# A helical minibinder on a nucleotidyltransferase domain

The surface covered by the binder centered on one helix of the target, a nucleotidyltransferase domain-containing protein from the Bacteroidota/Chlorobiota group. Leucine and phenylalanine side chains made one end of this helix hydrophobic, a glycine left its middle shallow, and aspartates and a glutamate made the remainder acidic. An 88-residue minibinder lay against it, mainly through its second and third helices.

Target sequence: MQRIQSVLASFPEIEEVILYGAKGNYKNSSDIDLTLKGKQLTLFILGKVDEQLDDLLLPYTFDLSIYHQINSPELLHHMNRVGKLFFSKKI

Starting binder sequence: QNIIEELEELFEKMVKEFDSGMPILYEFKKENPSEYIDKILEKTKYNLYKKFKKEFLAFLEKNASKEEIKELRKIWKKFIFNKIMEEQ

This is the structural model for those sequences.
Amino acid sequence: MQRIQSVLASFPEIEEVILYGAKGNYKNSSDIDLTLKGKQLTLFILGKVDEQLDDLLLPYTFDLSIYHQINSPELLHHMNRVGKLFFSKKI
Amino acid sequence: QNIIEELEELFEKMVKEFDSGMPILYEFKKENPSEYIDKILEKTKYNLYKKFKKEFLAFLEKNASKEEIKELRKIWKKFIFNKIMEEQ
Repeated sequence: MQRIQSVLASFPEIEEVILYGAKGNYKNSSDIDLTLKGKQLTLFILGKVDEQLDDLLLPYTFDLSIYHQINSPELLHHMNRVGKLFFSKKI
Repeated sequence: QNIIEELEELFEKMVKEFDSGMPILYEFKKENPSEYIDKILEKTKYNLYKKFKKEFLAFLEKNASKEEIKELRKIWKKFIFNKIMEEQ
């Protein structure tokens, strides 16, 4: 956990990270579902985060998304109901 | 069969897929700059990245030993960021 949060902290564009799932569904077999909040986030930055998390060589996979780019009202509602703060940038 | 040669064949396939459409989109952006086109390009590149990464991870699972994975991931990172993610 500390190693994952250190990766997230290295990206100034990440303001908050919400954990909203611990297992993927049938079509998305990711182990950990994270959604990232931050006005400066881009999908290019998301790819960099994804690669740095993979460098940790952990025994599970991540599904990353940018919260404010999600178009599914049902997914947003789910995230808001079950999501837990995983990381928050401190000033 | 050399695992590096097999990985290079996989990368050649990925480059062909990338080159089948991305240069046309870049030229369209040059002639028609807009936030909408920028979002399409960004999403297209990220979708290709996700697809190629899935294919690369499947290659590692099928073909690579624990000792090989670290080196192959270094090669992957150079390839994906130099060709796919950092091309503007």

All structures and effects on binding described here were computed, and none was tested by experiment. Each step made one change to the running best and was judged against it.

## The tyrosines of helix 2

In step 1, changing binder tyrosine 46 to arginine was expected to reduce affinity greatly. Tyr46 had rested against the target's Leu43 and Leu46, whereas the arginine variant could not be placed reliably on the target. A flexible, charged side chain was probably a poor substitute for a broad ring beside two leucines. The starting design remained the running best.

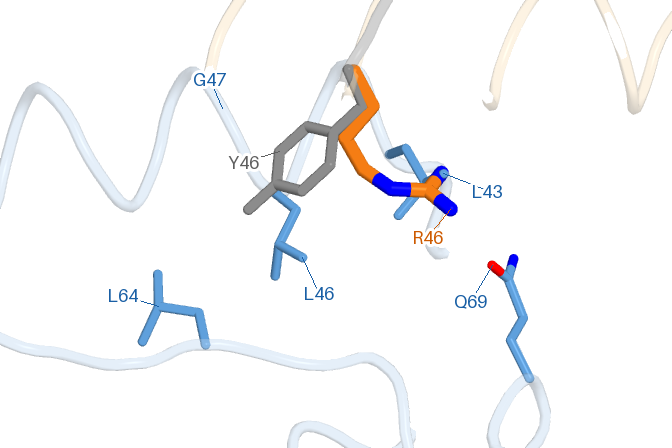
Tyrosine 46 to arginine, overlaid on the earlier pose near target Leu43, Leu46 and Gly47, with the old side chain gray, the new one orange and target residues blue. In every panel, a dashed line is a polar contact in that particular model; some don't hold up in repeat predictions, and the text doesn't count them.

Step 2 changed tyrosine 49 to glutamine, and a large reduction in affinity was again predicted. The binder's Tyr49 had lain across target Gly47, Asp50 and Glu51, hydrogen bonding to the glycine backbone and to both acidic residues. With glutamine, no dependable binding arrangement emerged. An amide can form hydrogen bonds, but it presumably could not replace a flat ring over the space that glycine leaves open.

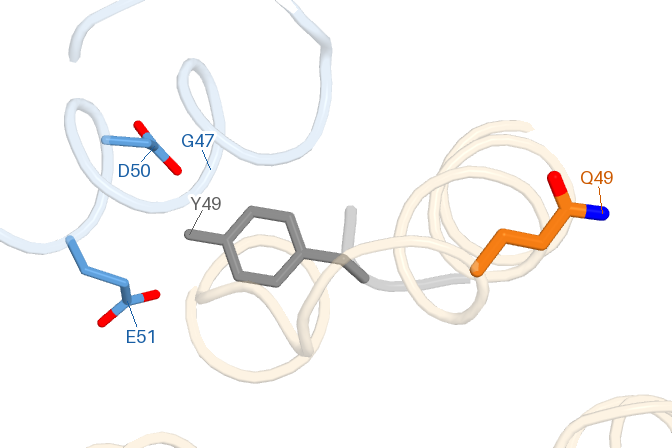
Tyrosine 49 to glutamine, overlaid on the earlier pose beside target Gly47, Asp50 and Glu51.

Changing tyrosine 49 to tryptophan, in step 3, was also expected to reduce affinity, though less severely. The binder's placement was again uncertain. Tryptophan kept an aromatic face but was bulkier and had no hydroxyl, which suggested that the site favored tyrosine's particular combination of shape and hydrogen bonding. Neither change at position 49 was kept.

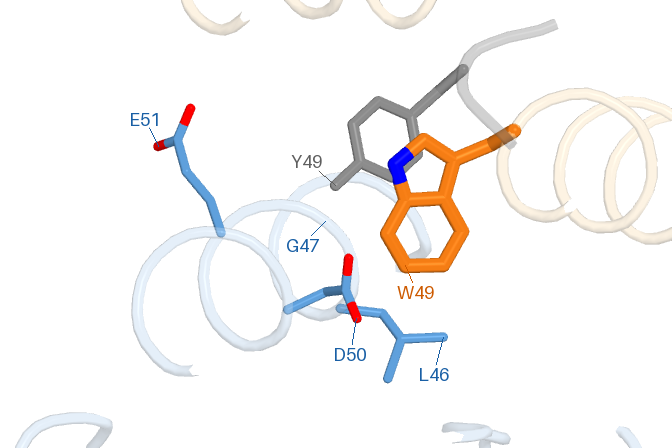
Tyrosine 49 to tryptophan, with target Leu46, Gly47, Asp50 and Glu51.

## The binder's tail and the target's phenylalanine

Step 4, glutamate 86 to serine, was expected to enhance affinity greatly. This position, in the loop at the binder's C-terminus, only grazed target Phe44 before and after the change. The differences appeared elsewhere: binder Glu42 and Lys45 now leaned against Phe44, while Tyr49 gave up its hydrogen bond to target Asp50. Removing a negative charge near a hydrophobic patch on an acidic helix may have let the binder settle more closely, although the serine's own contact did not explain the gain. The variant became the running best.

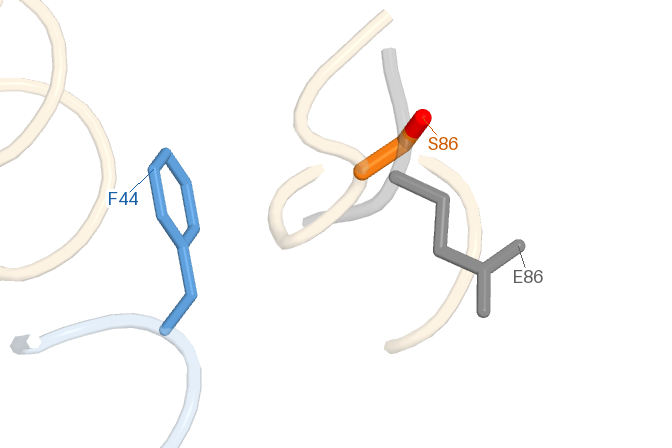
Glutamate 86 to serine, beside target Phe44.

## The acidic stretch

In step 5, leucine 57 to arginine was predicted to enhance affinity. Leu57, farther along the binder's second helix, had made no persistent contact with the target. Arginine reached across to form salt bridges with target Asp50 and Asp54, which lie one helical turn apart. Its length and positive charge apparently brought an unused position into the interface. The running best now carried both Ser86 and Arg57.

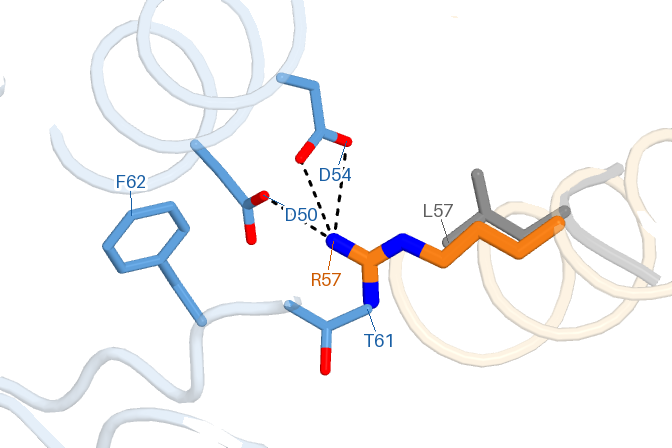
Leucine 57 to arginine, with target Asp50, Asp54, Thr61 and Phe62.

A reduction in affinity was expected from step 6, which changed lysine 77 to arginine in the binder's third helix. Lys77 had paired with target Asp55. Arginine kept that salt bridge and added one to Glu51, and binder Tyr49 regained its hydrogen bond to Asp50. At the hydrophobic end, however, binder Glu42 and Lys45 lost contact with Phe44, and binder Lys43 with Leu43. The extra polar contacts seemed not to repay the lost packing, and lysine was retained.

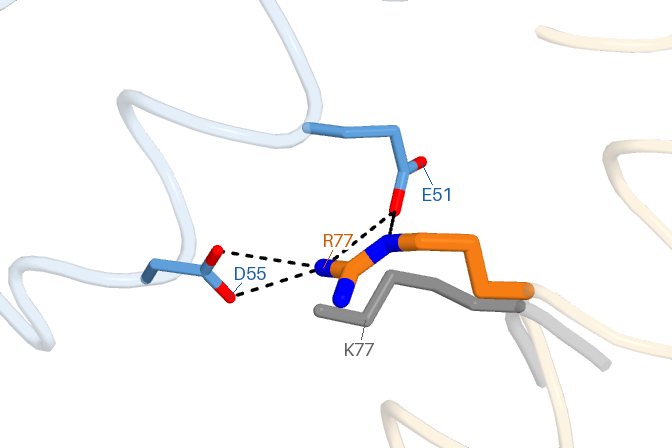
Lysine 77 to arginine, facing target Glu51 and Asp55.

## Helix 2 along the leucines and the glycine

Step 7 changed lysine 43 to glutamine and was expected to reduce affinity. Either side chain lay against the target's Leu43, so the direct contact survived. What disappeared was the packing of binder Glu42, Lys45 and Glu87 on target Phe44. Lysine's long hydrocarbon stem or its charge may have helped position this end of the binder, but the contacts did not distinguish between these explanations. Lys43 stayed.

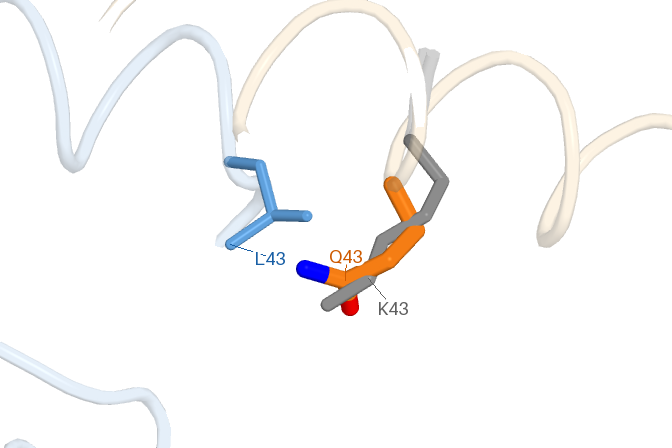
Lysine 43 to glutamine, next to target Leu43.

With tyrosine 49 to asparagine, in step 8, predicted affinity fell sharply. In the running best, Tyr49 covered target Gly47 and Glu51 and hydrogen bonded to both, reaching the glycine through its backbone. The asparagine variant had no trustworthy bound structure. This short amide probably offered neither the reach nor the surface of tyrosine, and the change was discarded.

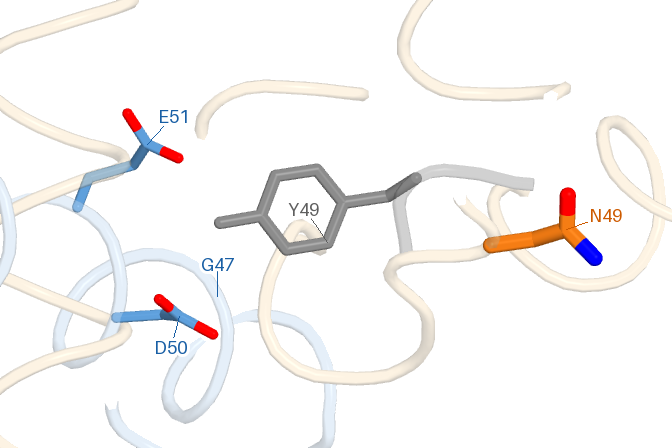
Tyrosine 49 to asparagine, overlaid on the earlier pose beside target Gly47, Asp50 and Glu51.

Step 9, lysine 45 to serine, was expected to reduce affinity by a wide margin. Binder Lys45 had packed against target Phe44 since step 4, and with serine the modeled complex became unreliable. Although lysine is charged at its tip, its methylene groups can cover an aromatic ring. Serine was probably too short for this role, and it is also less favorable in a helix. The running best was unchanged.

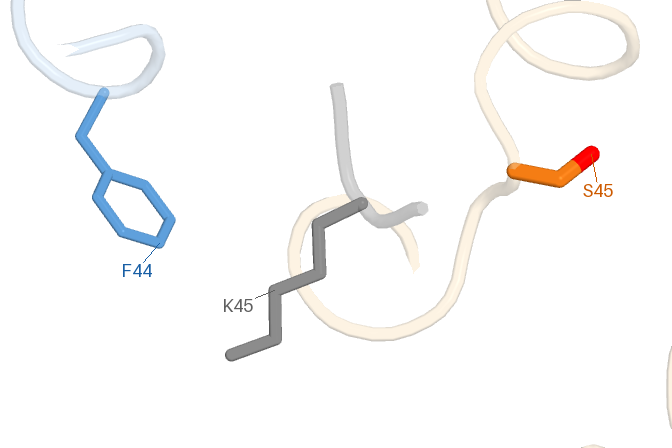
Lysine 45 to serine, overlaid on the earlier pose near target Phe44.

Step 10 returned to the change of tyrosine 49 to glutamine, now alongside Ser86 and Arg57, and the expected reduction in affinity was again large. Tyrosine's packing and hydrogen bonds at target Gly47 and Glu51 gave way to a complex with no well-defined arrangement. The gains made elsewhere had apparently not made the tyrosine dispensable, and it was kept.

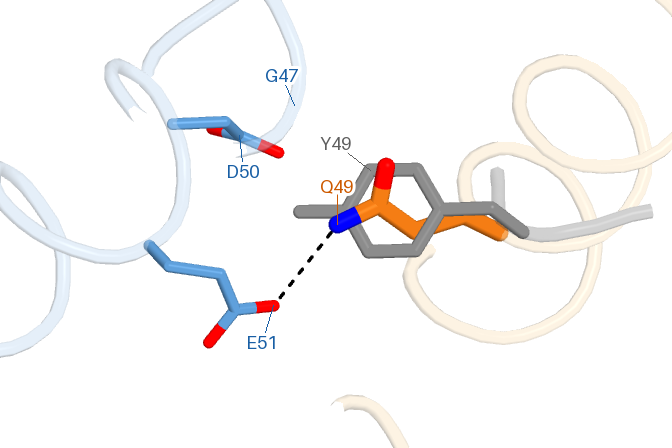
Tyrosine 49 to glutamine, with target Gly47, Asp50 and Glu51.

## The edge facing the target's strand

Changing lysine 50 to serine in step 11 was predicted to reduce affinity. Neither residue touched the target consistently, and the only difference noted was the return of the hydrogen bond from binder Tyr49 to target Asp50. The contacts therefore did not account for the result. Lysine may have contributed through longer-range attraction to the acidic surface or by stabilizing its own helix. The change was dropped.

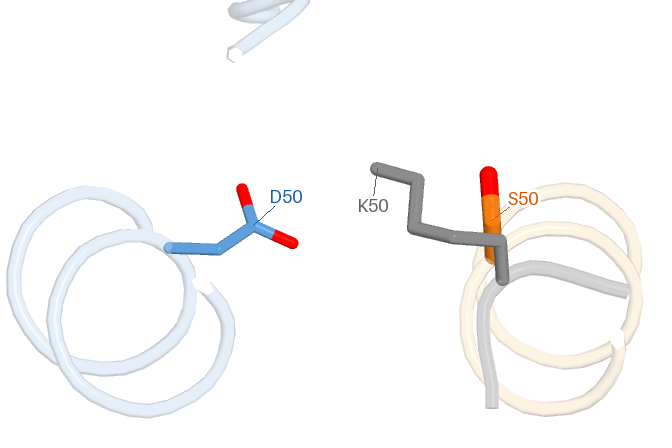
Lysine 50 to serine, near target Asp50.

In step 12, lysine 50 to histidine was expected to reduce affinity considerably. Where lysine had no lasting partner, histidine packed against target Ser65, and the binder shifted on the target. The new contact thus belonged to a different and apparently less favorable arrangement. Like serine, histidine is mostly uncharged and a weaker helix former than lysine, so the same explanations remained possible. Lys50 was retained.

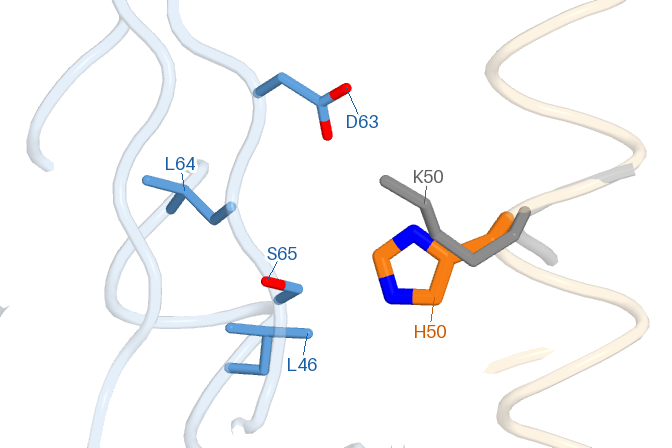
Lysine 50 to histidine, with the old binder overlaid on the new pose near target Leu46, Asp63, Leu64 and Ser65.

## The hydrophobic and acidic ends

Step 13 changed tyrosine 46 to isoleucine, with a large expected reduction in affinity. Isoleucine still met target Leu43 but no longer reached Leu46, and binder Glu42, Lys43 and Lys45 lost their packing on the Leu43 and Phe44 patch. Binder Lys50 gained a salt bridge to target Asp63 and a hydrogen bond to the Leu64 backbone, and Tyr49 bonded to Asp50, yet these did not compensate. Hydrophobicity alone seemed insufficient at position 46 without the span of the ring, and tyrosine stayed.

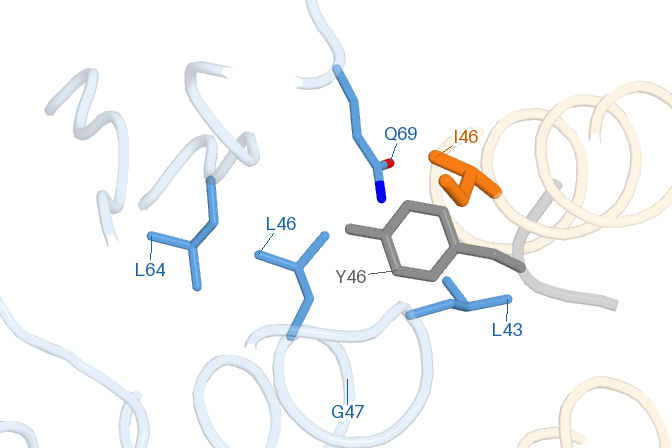
Tyrosine 46 to isoleucine, with target Leu43, Leu46, Gly47 and Leu64.

Affinity was expected to drop steeply in step 14, arginine 73 to proline. From the binder's third helix, Arg73 had formed salt bridges with target Glu51, Asp54 and Asp55, packed against Asp54 and hydrogen bonded to the Glu51 backbone. Proline made no sustained contact. Binder Tyr46 picked up target Gly47 and Arg57 picked up Thr61, but Glu42, Lys43 and Lys45 withdrew from the hydrophobic patch. Because proline both removed the charge and was likely to distort the helix, the two effects could not be separated. Arg73 was kept.

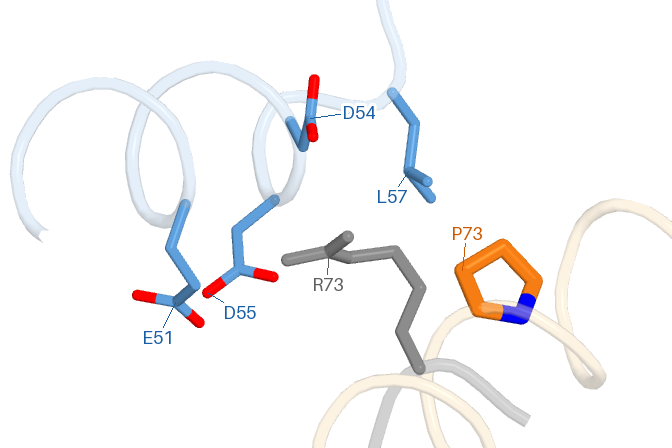
Arginine 73 to proline, facing target Glu51, Asp54, Asp55 and Leu57.

Step 15, tyrosine 46 to glycine, was likewise predicted to reduce affinity greatly. The side chain that had covered target Leu43 and Leu46 was gone, and the binder could not be positioned with any certainty. Glycine may also have loosened the helix. Together with arginine and isoleucine, it suggested a need for a large ring here, and the change was not carried forward.

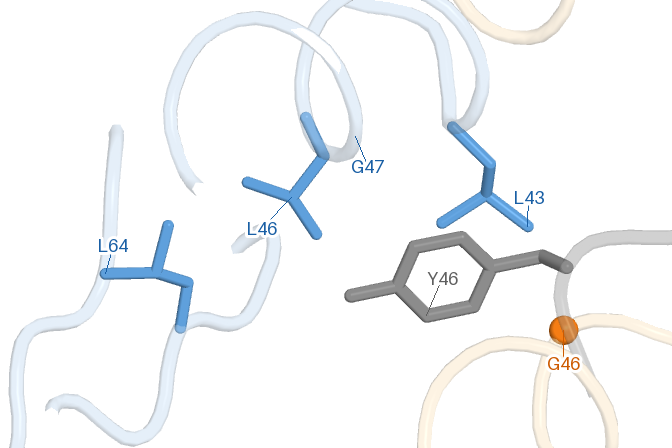
Tyrosine 46 to glycine, overlaid on the earlier pose near target Leu43, Leu46, Gly47 and Leu64.

In step 16, lysine 53 to arginine was expected to reduce affinity. Binder Lys53 had packed on target Asp50 and formed salt bridges with Asp50, Glu51 and Asp54. Arginine kept the aspartate contacts but missed Glu51. The neighboring Arg57 lost its bridge to Asp50 and touched Thr61, binder Lys43 left Leu43, and Tyr46 gained packing on Gly47 and a hydrogen bond to Asp50. The bulkier guanidinium group may have crowded Arg57 at their shared aspartates, and lysine was retained.

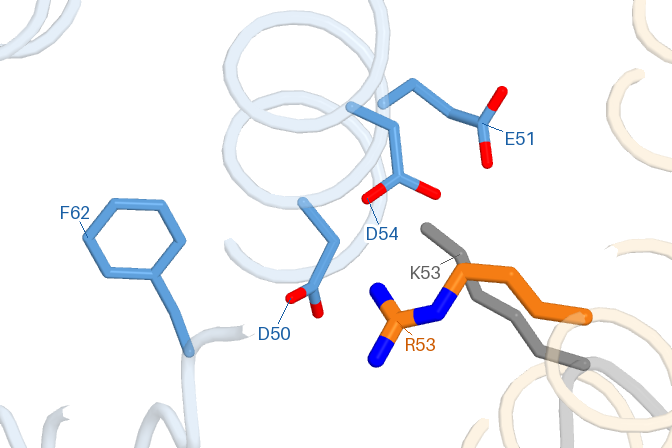
Lysine 53 to arginine, with target Asp50, Glu51, Asp54 and Phe62.

## The complete interface

The best design overall was the one reached in step 5, combining glutamate 86 to serine with leucine 57 to arginine. Its interface was modeled with confidence, and its affinity was expected to be much higher than that of the starting binder.

Final binder sequence: QNIIEELEELFEKMVKEFDSGMPILYEFKKENPSEYIDKILEKTKYNLYKKFKKEFRAFLEKNASKEEIKELRKIWKKFIFNKIMSEQ

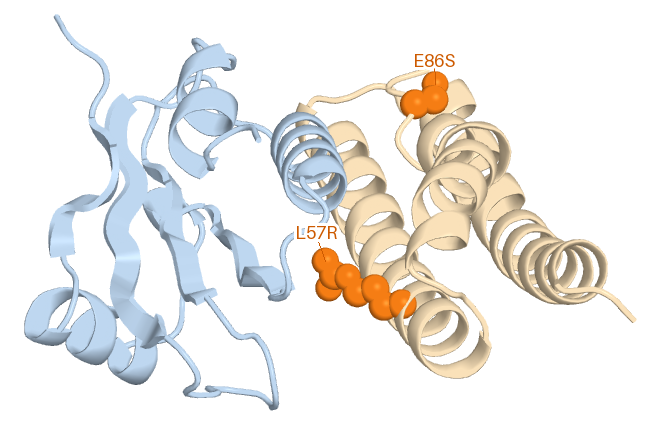
The whole final complex, with the target pale blue, the binder pale orange and the side chains at the changed positions, Arg57 and Ser86, as orange spheres.

At the target's hydrophobic end, the predictions favored tyrosine at binder position 46 over Leu43 and Leu46, long side chains at 43 and 45 (lysine in both cases), and serine over glutamate at 86. In the shallow middle they favored tyrosine at 49, combining a flat ring with hydrogen bonds to target Gly47 and Glu51. Binder Glu42, Met85 and Glu87 also covered Phe44, Trp76 met Glu51, and Phe81 lay over Gly47, Lys48 and Glu51, but these positions were never varied.

Along target Asp50, Glu51, Asp54 and Asp55, the predictions favored positive side chains matched to each site: lysine at binder positions 53 and 77, and arginine at 57 and 73. Lysine was also preferred at 50, despite having no regular partner. They disfavored replacing either tyrosine, shortening the lysines, putting proline into the third helix, and treating arginine as interchangeable with lysine. Added polar contacts did not improve predicted affinity when they came at the cost of packing around the target's Leu43 and Phe44.